Editing a nanobody against a Bacteroidota aspartic protease

An aspartate sits in the middle of this binding site, in the Asp-Thr-Gly motif typical of aspartic proteases. The target is a clan AA aspartic protease from an unclassified Bacteroidota bacterium, possibly just one domain of it, and the binder is a nanobody. All structures and effects on binding described here are inferred by computation, not observed in experiments.

Target sequence: MKLKSYKIPLEIIEMDGDGYHLLVKCKINKLKNCNLVIDTGASKTVFDKSAIFDFVEIIENDQELHSAGINADFMESYFCNIKNLTIVDFKINNFQSVLIDLTNINELYLKTINKKLTGLIGGDFLMEYNAVIDYKKKILKLSY

Starting nanobody: EVQLVESGGGLVQAGGSLRLSCVASGIKELDDFGAWYRQPPGNERDWVATILSSFKAEADSVKGRFTVSRDNAKNTLYLQMNSLEPEDTATYYCWDPIKNIWGQGTLVTVSS

This is the structural model for those sequences.
Amino acid sequence: MKLKSYKIPLEIIEMDGDGYHLLVKCKINKLKNCNLVIDTGASKTVFDKSAIFDFVEIIENDQELHSAGINADFMESYFCNIKNLTIVDFKINNFQSVLIDLTNINELYLKTINKKLTGLIGGDFLMEYNAVIDYKKKILKLSY
Amino acid sequence: EVQLVESGGGLVQAGGSLRLSCVASGIKELDDFGAWYRQPPGNERDWVATILSSFKAEADSVKGRFTVSRDNAKNTLYLQMNSLEPEDTATYYCWDPIKNIWGQGTLVTVSS
């Protein structure tokens, strides 16, 4: 089966004392100029609730995933559907993911590298789209 | 069925240290994302620290004193608490944001 390949510019940024971080720009529905960090050490892709909650569809499926001891009024994570996730020219429809409150992580990113973080791409995404990370060419290659 | 279990709480004098642990029960792995929250007596639950794989953040009130970490080999989320003060007295909860599950909590009491 032939896969269509996309070359996404990587921004490689040295964070003081924390090595090199890989960023891509994206659009999340109507929300433009977002940043996603690529983390091969993370198993799951997550998005910042504080940044995108008002722009995505919240999925109500709490009975099988509720913890026994915590009431829903203070739940810190949500399942969501992102109707249109666009990473430069790479487009995904109806991307389901998890929203968690990353406000304090975002404040660290803003202070350290002056970038707003809206999400983290983990191994689930990278495997799904046959990702290749090219540090020399500064490209994330995705195939669909 | 996956449940989170905290341990390591107890009574400690001010200035002391404790290390809290969080493990997932059953055969499933603990996700590599995790957080610690605390609920002081008679108060609301407050955020303490979050780890997202290699990224970490701590609340301002504990920055420099508390460190969140994860040991993948032991499948355990940790909270190292140093220089404890009476204001740190609370029930501490771990949270797996991917599965949206909370532990039952472990009590930390810091005496003066």
């Amino acid at each position: 089966m032939k896969l269509k390949s996309y070359k996404i510019p990587l921004e490689i940024i040295e964070m003081d004392g924390d090595g090199y971080h890989l960023l891509v720009k994206c659009k999340i529905n109507k929300l433009k100029n977002c940043n996603l960090v690529i983390d091969t050490g993370a198993s799951k892709t997550v998005f910042d609730k504080s940044a995108i909650f008002d722009f995505v569809e919240i999925i109500e499926n709490d009975q099988e995933l509720h913890s026994a001891g915590i009431n829903a009024d203070f739940m810190e994570s949500y399942f969501c559907n992102i109707k249109n996730l666009t990473i430069v020219d790479f487009k995904i429809n109806n991307f389901q993911s998890v929203l968690i409150d990353l406000t304090n992580i975002n404040e660290l990113y803003l202070k350290t590298i002056n970038k707003k973080l809206t999400g983290l791409i983990g191994g689930d995404f990278l495997m799904e789209y046959n990702a290749v990370i090219d540090y020399k060419k500064k490209i994330l290659k995705l195939s669909y | 069925e996956v449940q989170l279990v905290e341990s390591g709480g107890g009574l400690v004098q001010a200035g002391g240290s404790l290390r809290l642990s969080c493990v997932a029960s059953g055969i499933k792995e603990l996700d590599d994302f995790g957080a610690w929250y605390r609920q002081p007596p008679g108060n609301e639950r407050d955020w303490v620290a979050t780890i997202l794989s290699s990224f970490k953040a701590e609340a301002d009130s504990v920055k420099g004193r508390f460190t969140v970490s994860r040991d993948n080999a032991k499948n355990t989320l940790y909270l190292q608490m140093n220089s404890l003060e009476p204001e740190d007295t609370a029930t501490y909860y771990c949270w797996d944001p991917i599965k949206n599950i909370w532990g039952q909590g472990t009590l930390v009491t810091v005496s003066s």

Residues are numbered sequentially along each chain, not by an antibody scheme. The aspartate is the target's D39, followed closely by a loop carrying G41, A42 and S43. Nearby lies a largely hydrophobic surface that includes V37, V46, I100, L102, I105 and L120, and another part of the site runs from F74 to Y78. Each round edits the best design so far, called the reference, and is compared with it.

What does K56F do in round 1? The nanobody's K56 is in CDR2 and makes no lasting contact with the target.

Prediction: the variant ties with the reference in silico and is not kept. F56 finds no steady partner either, so the added hydrophobic surface probably has nothing to bury against.

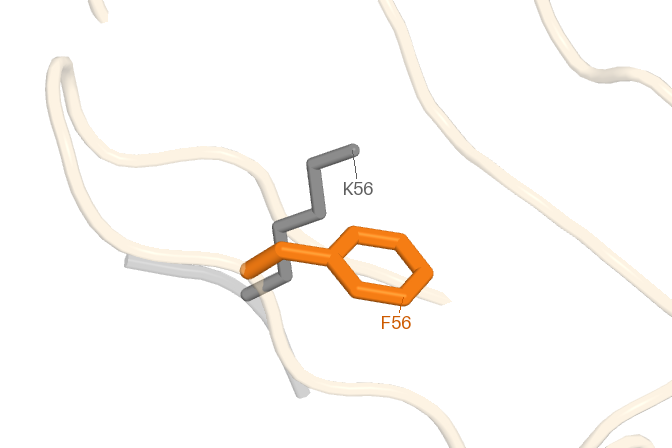
K56F, with no target residue near enough to draw, in the close-up colours of gray for the old side chain, orange for the new and blue for the target. Each close-up shows one of several predicted models, with close polar atoms joined by dashes; some don't hold up in repeat predictions, and the text doesn't count them.

How does L52F fare in round 2? L52, also in CDR2, rests against the target's L102 and I105.

Prediction: it underperforms by a wide margin in silico, and no reliable binding arrangement emerges. With no new contacts to read, one can only suspect that a rigid ring is too bulky for the space leucine fills.

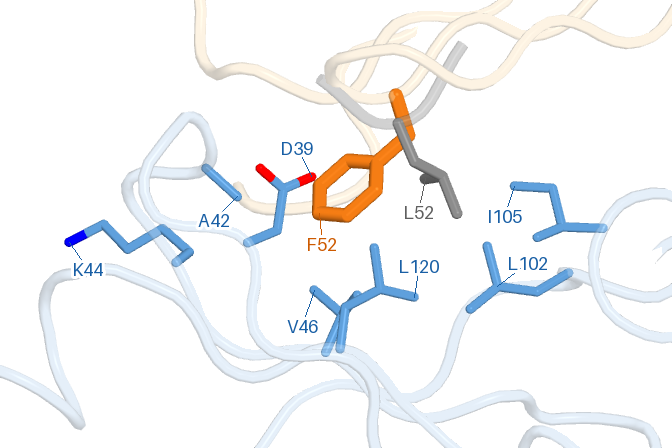
L52F among the target's D39, A42, K44, V46, L102, I105 and L120.

What about L52F/A57T in round 3? The same edit at the L102 and I105 contact is joined by one at CDR2's A57, which only grazes the target's N104.

Prediction: the pair falls far short of the reference in silico, again without a dependable pose. L52F does that alone, so we learn only that threonine at 57 does not rescue it.

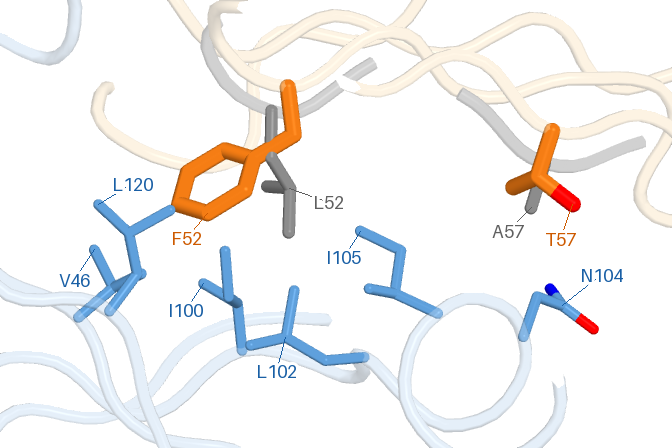
L52F/A57T with the target's V46, I100, L102, N104, I105 and L120.

Where does S54P lead in round 4? The nanobody's S54, in CDR2, lightly brushes the target's D39.

Prediction: the design underperforms heavily in silico, and its placement on the target becomes uncertain. Proline removes both the hydroxyl and the backbone NH and restricts the loop's shape, any of which could matter beside a carboxylate.

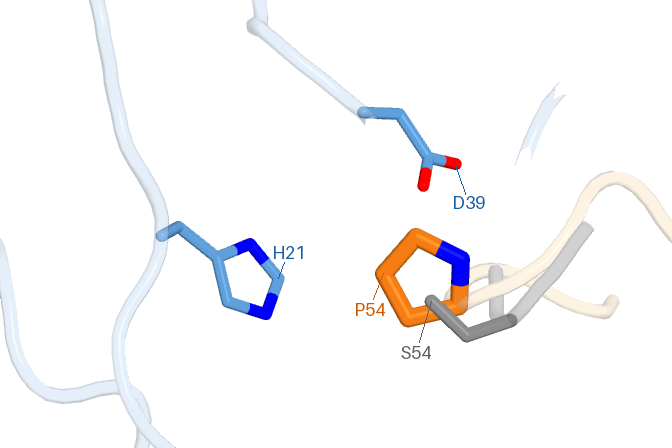
S54P near the target's H21 and D39.

What follows from S53D in round 5? S53 of CDR2 hydrogen-bonds to the target's D39 and the backbone of G41, and lies against A42.

Prediction: there is a large drop in silico, with no trustworthy model of the complex. The likely cause is that a neutral hydrogen-bond donor gives way to a negative charge right next to D39.

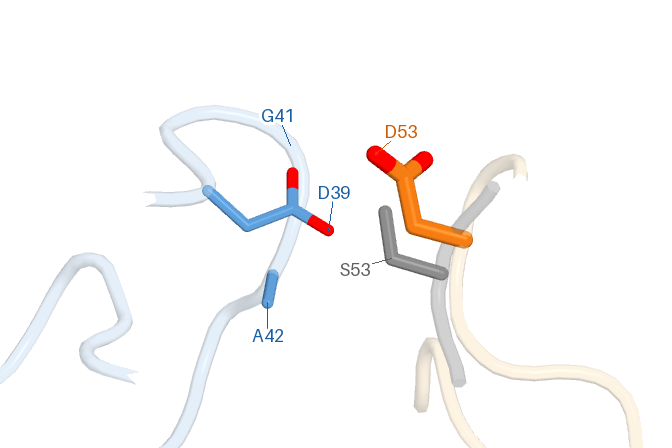
S53D beside the target's D39, G41 and A42.

How does L30K/F55L compare in round 6? L30 in CDR1 has no consistent target contact, while F55 in CDR2 sits against the target's H21, V37, Y109 and L120.

Prediction: this pair outperforms the reference in silico and takes its place. K30 just reaches the target's S43, L55 nestles against I105, Y109 and L120, and the nanobody's S54 gains a backbone hydrogen bond to D39. A smaller side chain at 55 may let the loop settle closer to the aspartate, but the edits arrive together and neither can claim the gain.

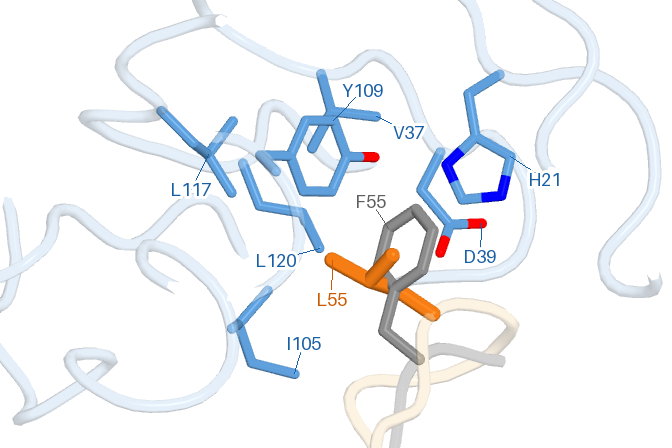
The F55L edit with the target's H21, V37, D39, I105, Y109, L117 and L120.

What does S53D do on this new background in round 7? Here the nanobody's S53 hydrogen-bonds to the backbone of the target's G41 and A42, and also leans on A42.

Prediction: it underperforms in silico, this time with a pose that can be inspected. D53 lies against D39, G41 and A42, without the serine's hydrogen bonds and with its charge close to that of D39. This supports repulsion as an explanation for both results with aspartate.

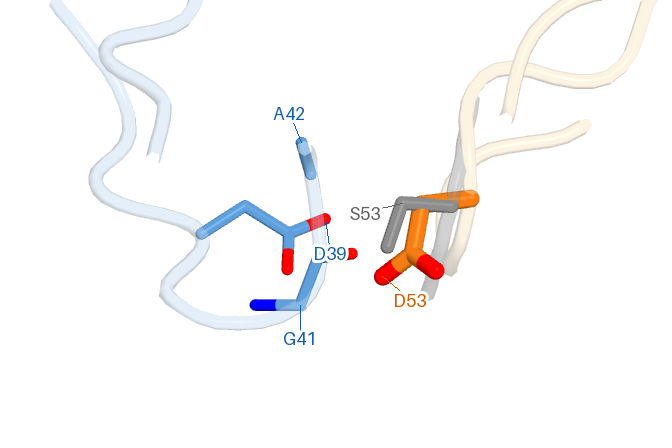
S53D on the L30K/F55L design, with the target's D39, G41 and A42.

How does F33V play out in round 8? F33 in CDR1 covers the target's A42, K44 and V46.

Prediction: the two designs are about level in silico, and the reference stays. V33 only skims the target's I100, but the nanobody's L52 now reaches V46 and its S53 hydrogen-bonds to D39. These small adjustments may offset the loss of the ring.

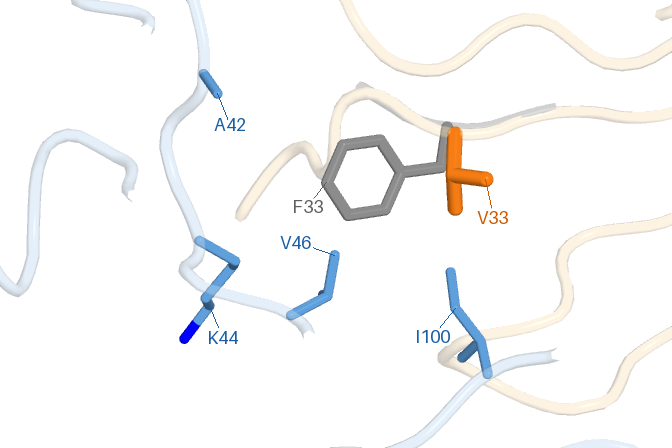
F33V with the target's A42, K44, V46 and I100.

What comes of L55Y in round 9? The nanobody's L55 is in contact with the target's I105, Y109 and L120.

Prediction: tyrosine underperforms leucine in silico. Y55 keeps those neighbours, adds H21, and hydrogen-bonds to H21 and Y109. Elsewhere in CDR2, L52 trades the target's L102 for I105, and S53 gains a hydrogen bond to D39 while S54 loses its backbone bond to it. The larger ring seems to shift the loop, at a cost its own new bonds do not repay.

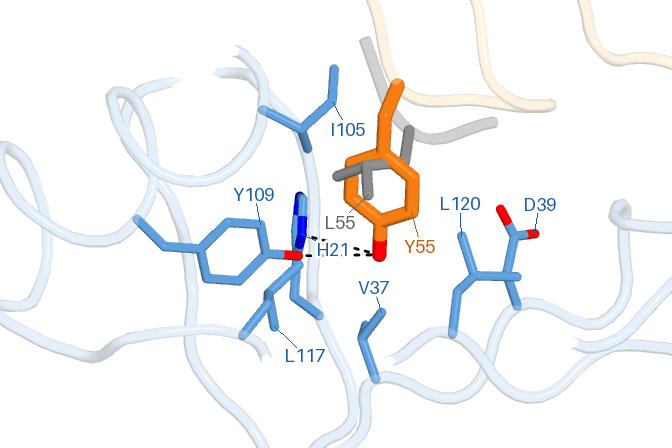
L55Y among the target's H21, V37, D39, I105, Y109, L117 and L120.

How does F33W/L55F do in round 10? The nanobody's F33 lies on the target's A42, K44 and V46, and its L55 on I105, Y109 and L120.

Prediction: the combination badly underperforms in silico and cannot be placed with confidence. The starting design holds a pose with F55, which casts suspicion on the bulk of tryptophan, though this round does not separate the two edits.

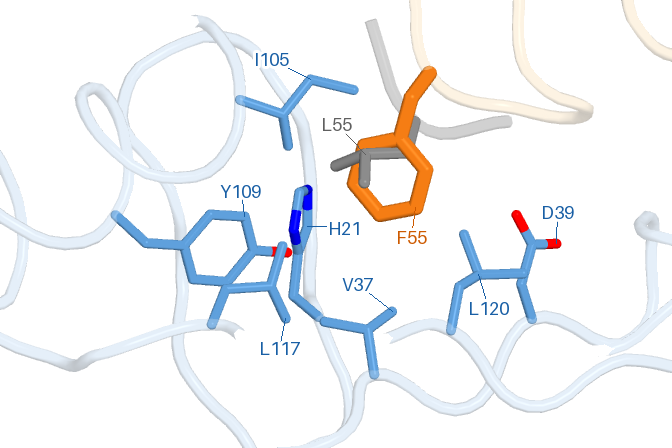
The L55F edit with the target's H21, V37, D39, I105, Y109, L117 and L120.

What is the effect of D32F/L55Y in round 11? D32 in CDR1 touches the target's A42 and hydrogen-bonds to both the side chain and backbone of S43. L55 again starts against I105, Y109 and L120.

Prediction: this variant lands far below the reference in silico, with no well-defined complex. L55Y alone is a milder setback, so D32F appears to add to the damage, plausibly because phenylalanine cannot replace the hydrogen bonds to S43.

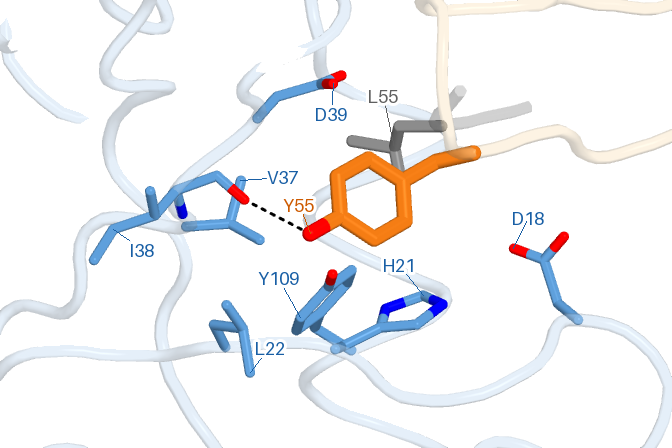
The L55Y edit with the target's D18, H21, L22, V37, I38, D39 and Y109.

What happens with F33W/N100I in round 12? F33 sits on the target's A42, K44 and V46, while the nanobody's N100, in CDR3, makes only glancing contact with M75, E76 and S77.

Prediction: the design underperforms sharply in silico, and its pose is unresolved. F33W is common to this round and round 10, making it the natural suspect, but neither it nor N100I is tested alone.

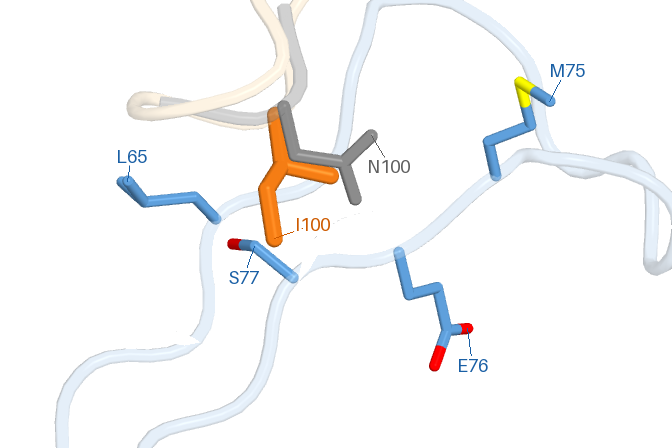
N100I, laid onto the earlier design's pose, with the target's L65, M75, E76 and S77.

How does D31G turn out in round 13? D31 in CDR1 is at the fringe of the target's S43.

Prediction: little changes in silico, so the edit is left behind. G31 has no stable contact, and the nanobody's L52 picks up the target's I105. The side chain at 31 seems to contribute little.

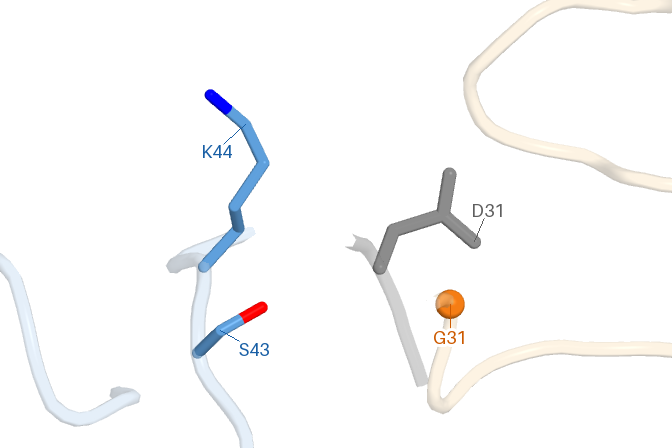
D31G near the target's S43 and K44.

What does N100L bring in round 14? The nanobody's N100 is still only loosely in touch with the target's M75, E76 and S77.

Prediction: the variant outperforms in silico and becomes the reference. L100 settles against the target's E76 and Y78, although the nanobody's L55 loses touch with I105. Leucine probably buries more surface than asparagine, against the tyrosine ring and the nonpolar stem of the glutamate.

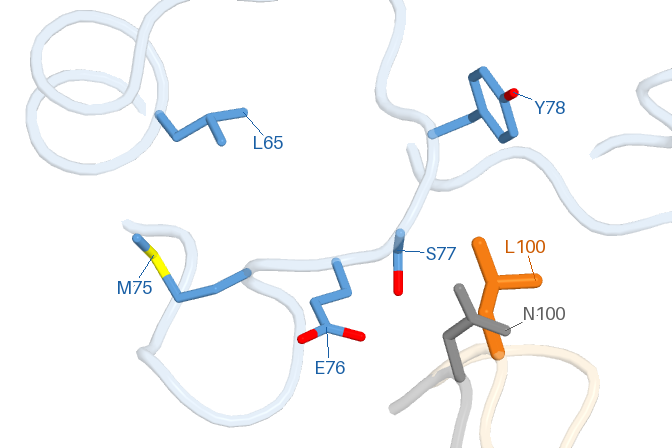
N100L with the target's L65, M75, E76, S77 and Y78.

And I98L in round 15? In the current reference, I98 of CDR3 contacts the target's F74 and I100, and its backbone hydrogen-bonds to S77.

Prediction: leucine outperforms isoleucine in silico, and the edit is kept. L98 retains these interactions and also reaches the target's V98, while the nanobody's K99 comes to rest on F74. The two side chains are the same size, so the gain likely reflects shape, with leucine branching farther from the backbone.

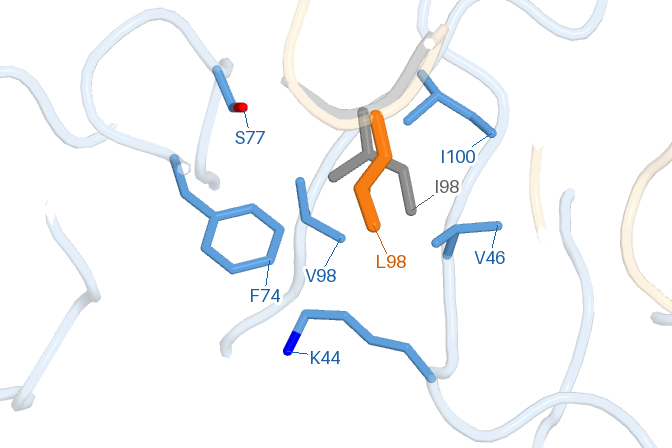
I98L among the target's K44, V46, F74, S77, V98 and I100.

The best design overall carries L30K/F55L/I98L/N100L. It far outperforms the starting nanobody in silico, and its interface is predicted with confidence.

Final nanobody: EVQLVESGGGLVQAGGSLRLSCVASGIKEKDDFGAWYRQPPGNERDWVATILSSLKAEADSVKGRFTVSRDNAKNTLYLQMNSLEPEDTATYYCWDPLKLIWGQGTLVTVSS

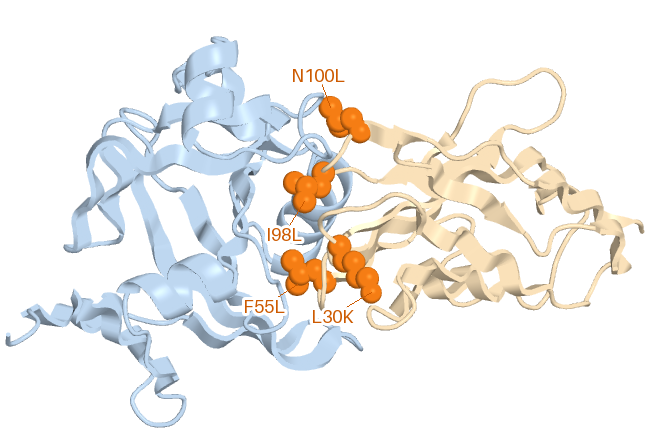
The whole final complex, with the target in pale blue, the nanobody in pale orange and the side chains that differ from the start as orange spheres.

Around the target's D39 and the loop after it, the predictions favor small polar side chains. In the final model, the nanobody's S54 hydrogen-bonds to D39, S53 to the backbone of G41 and A42, and D32 to S43. Aspartate at 53 and proline at 54 are best avoided, as is probably phenylalanine at 32.

On the hydrophobic surfaces, the predictions favor leucine. The nanobody's L52 lies on the target's I100 and L102, and L55 on V37, I105 and L120, with phenylalanine at 52 and tyrosine at 55 both faring worse. In CDR3, L98 fits against the target's F74, V98 and I100, and L100 against E76, S77 and Y78. Position 33 of the nanobody accepts phenylalanine or valine, while tryptophan is suspect, and the edits tried at 31 and 56 make little difference. Overall, the modelled preference is for neutral hydrogen-bond donors beside the aspartate and well-fitted aliphatic side chains around it, without extra aromatic bulk.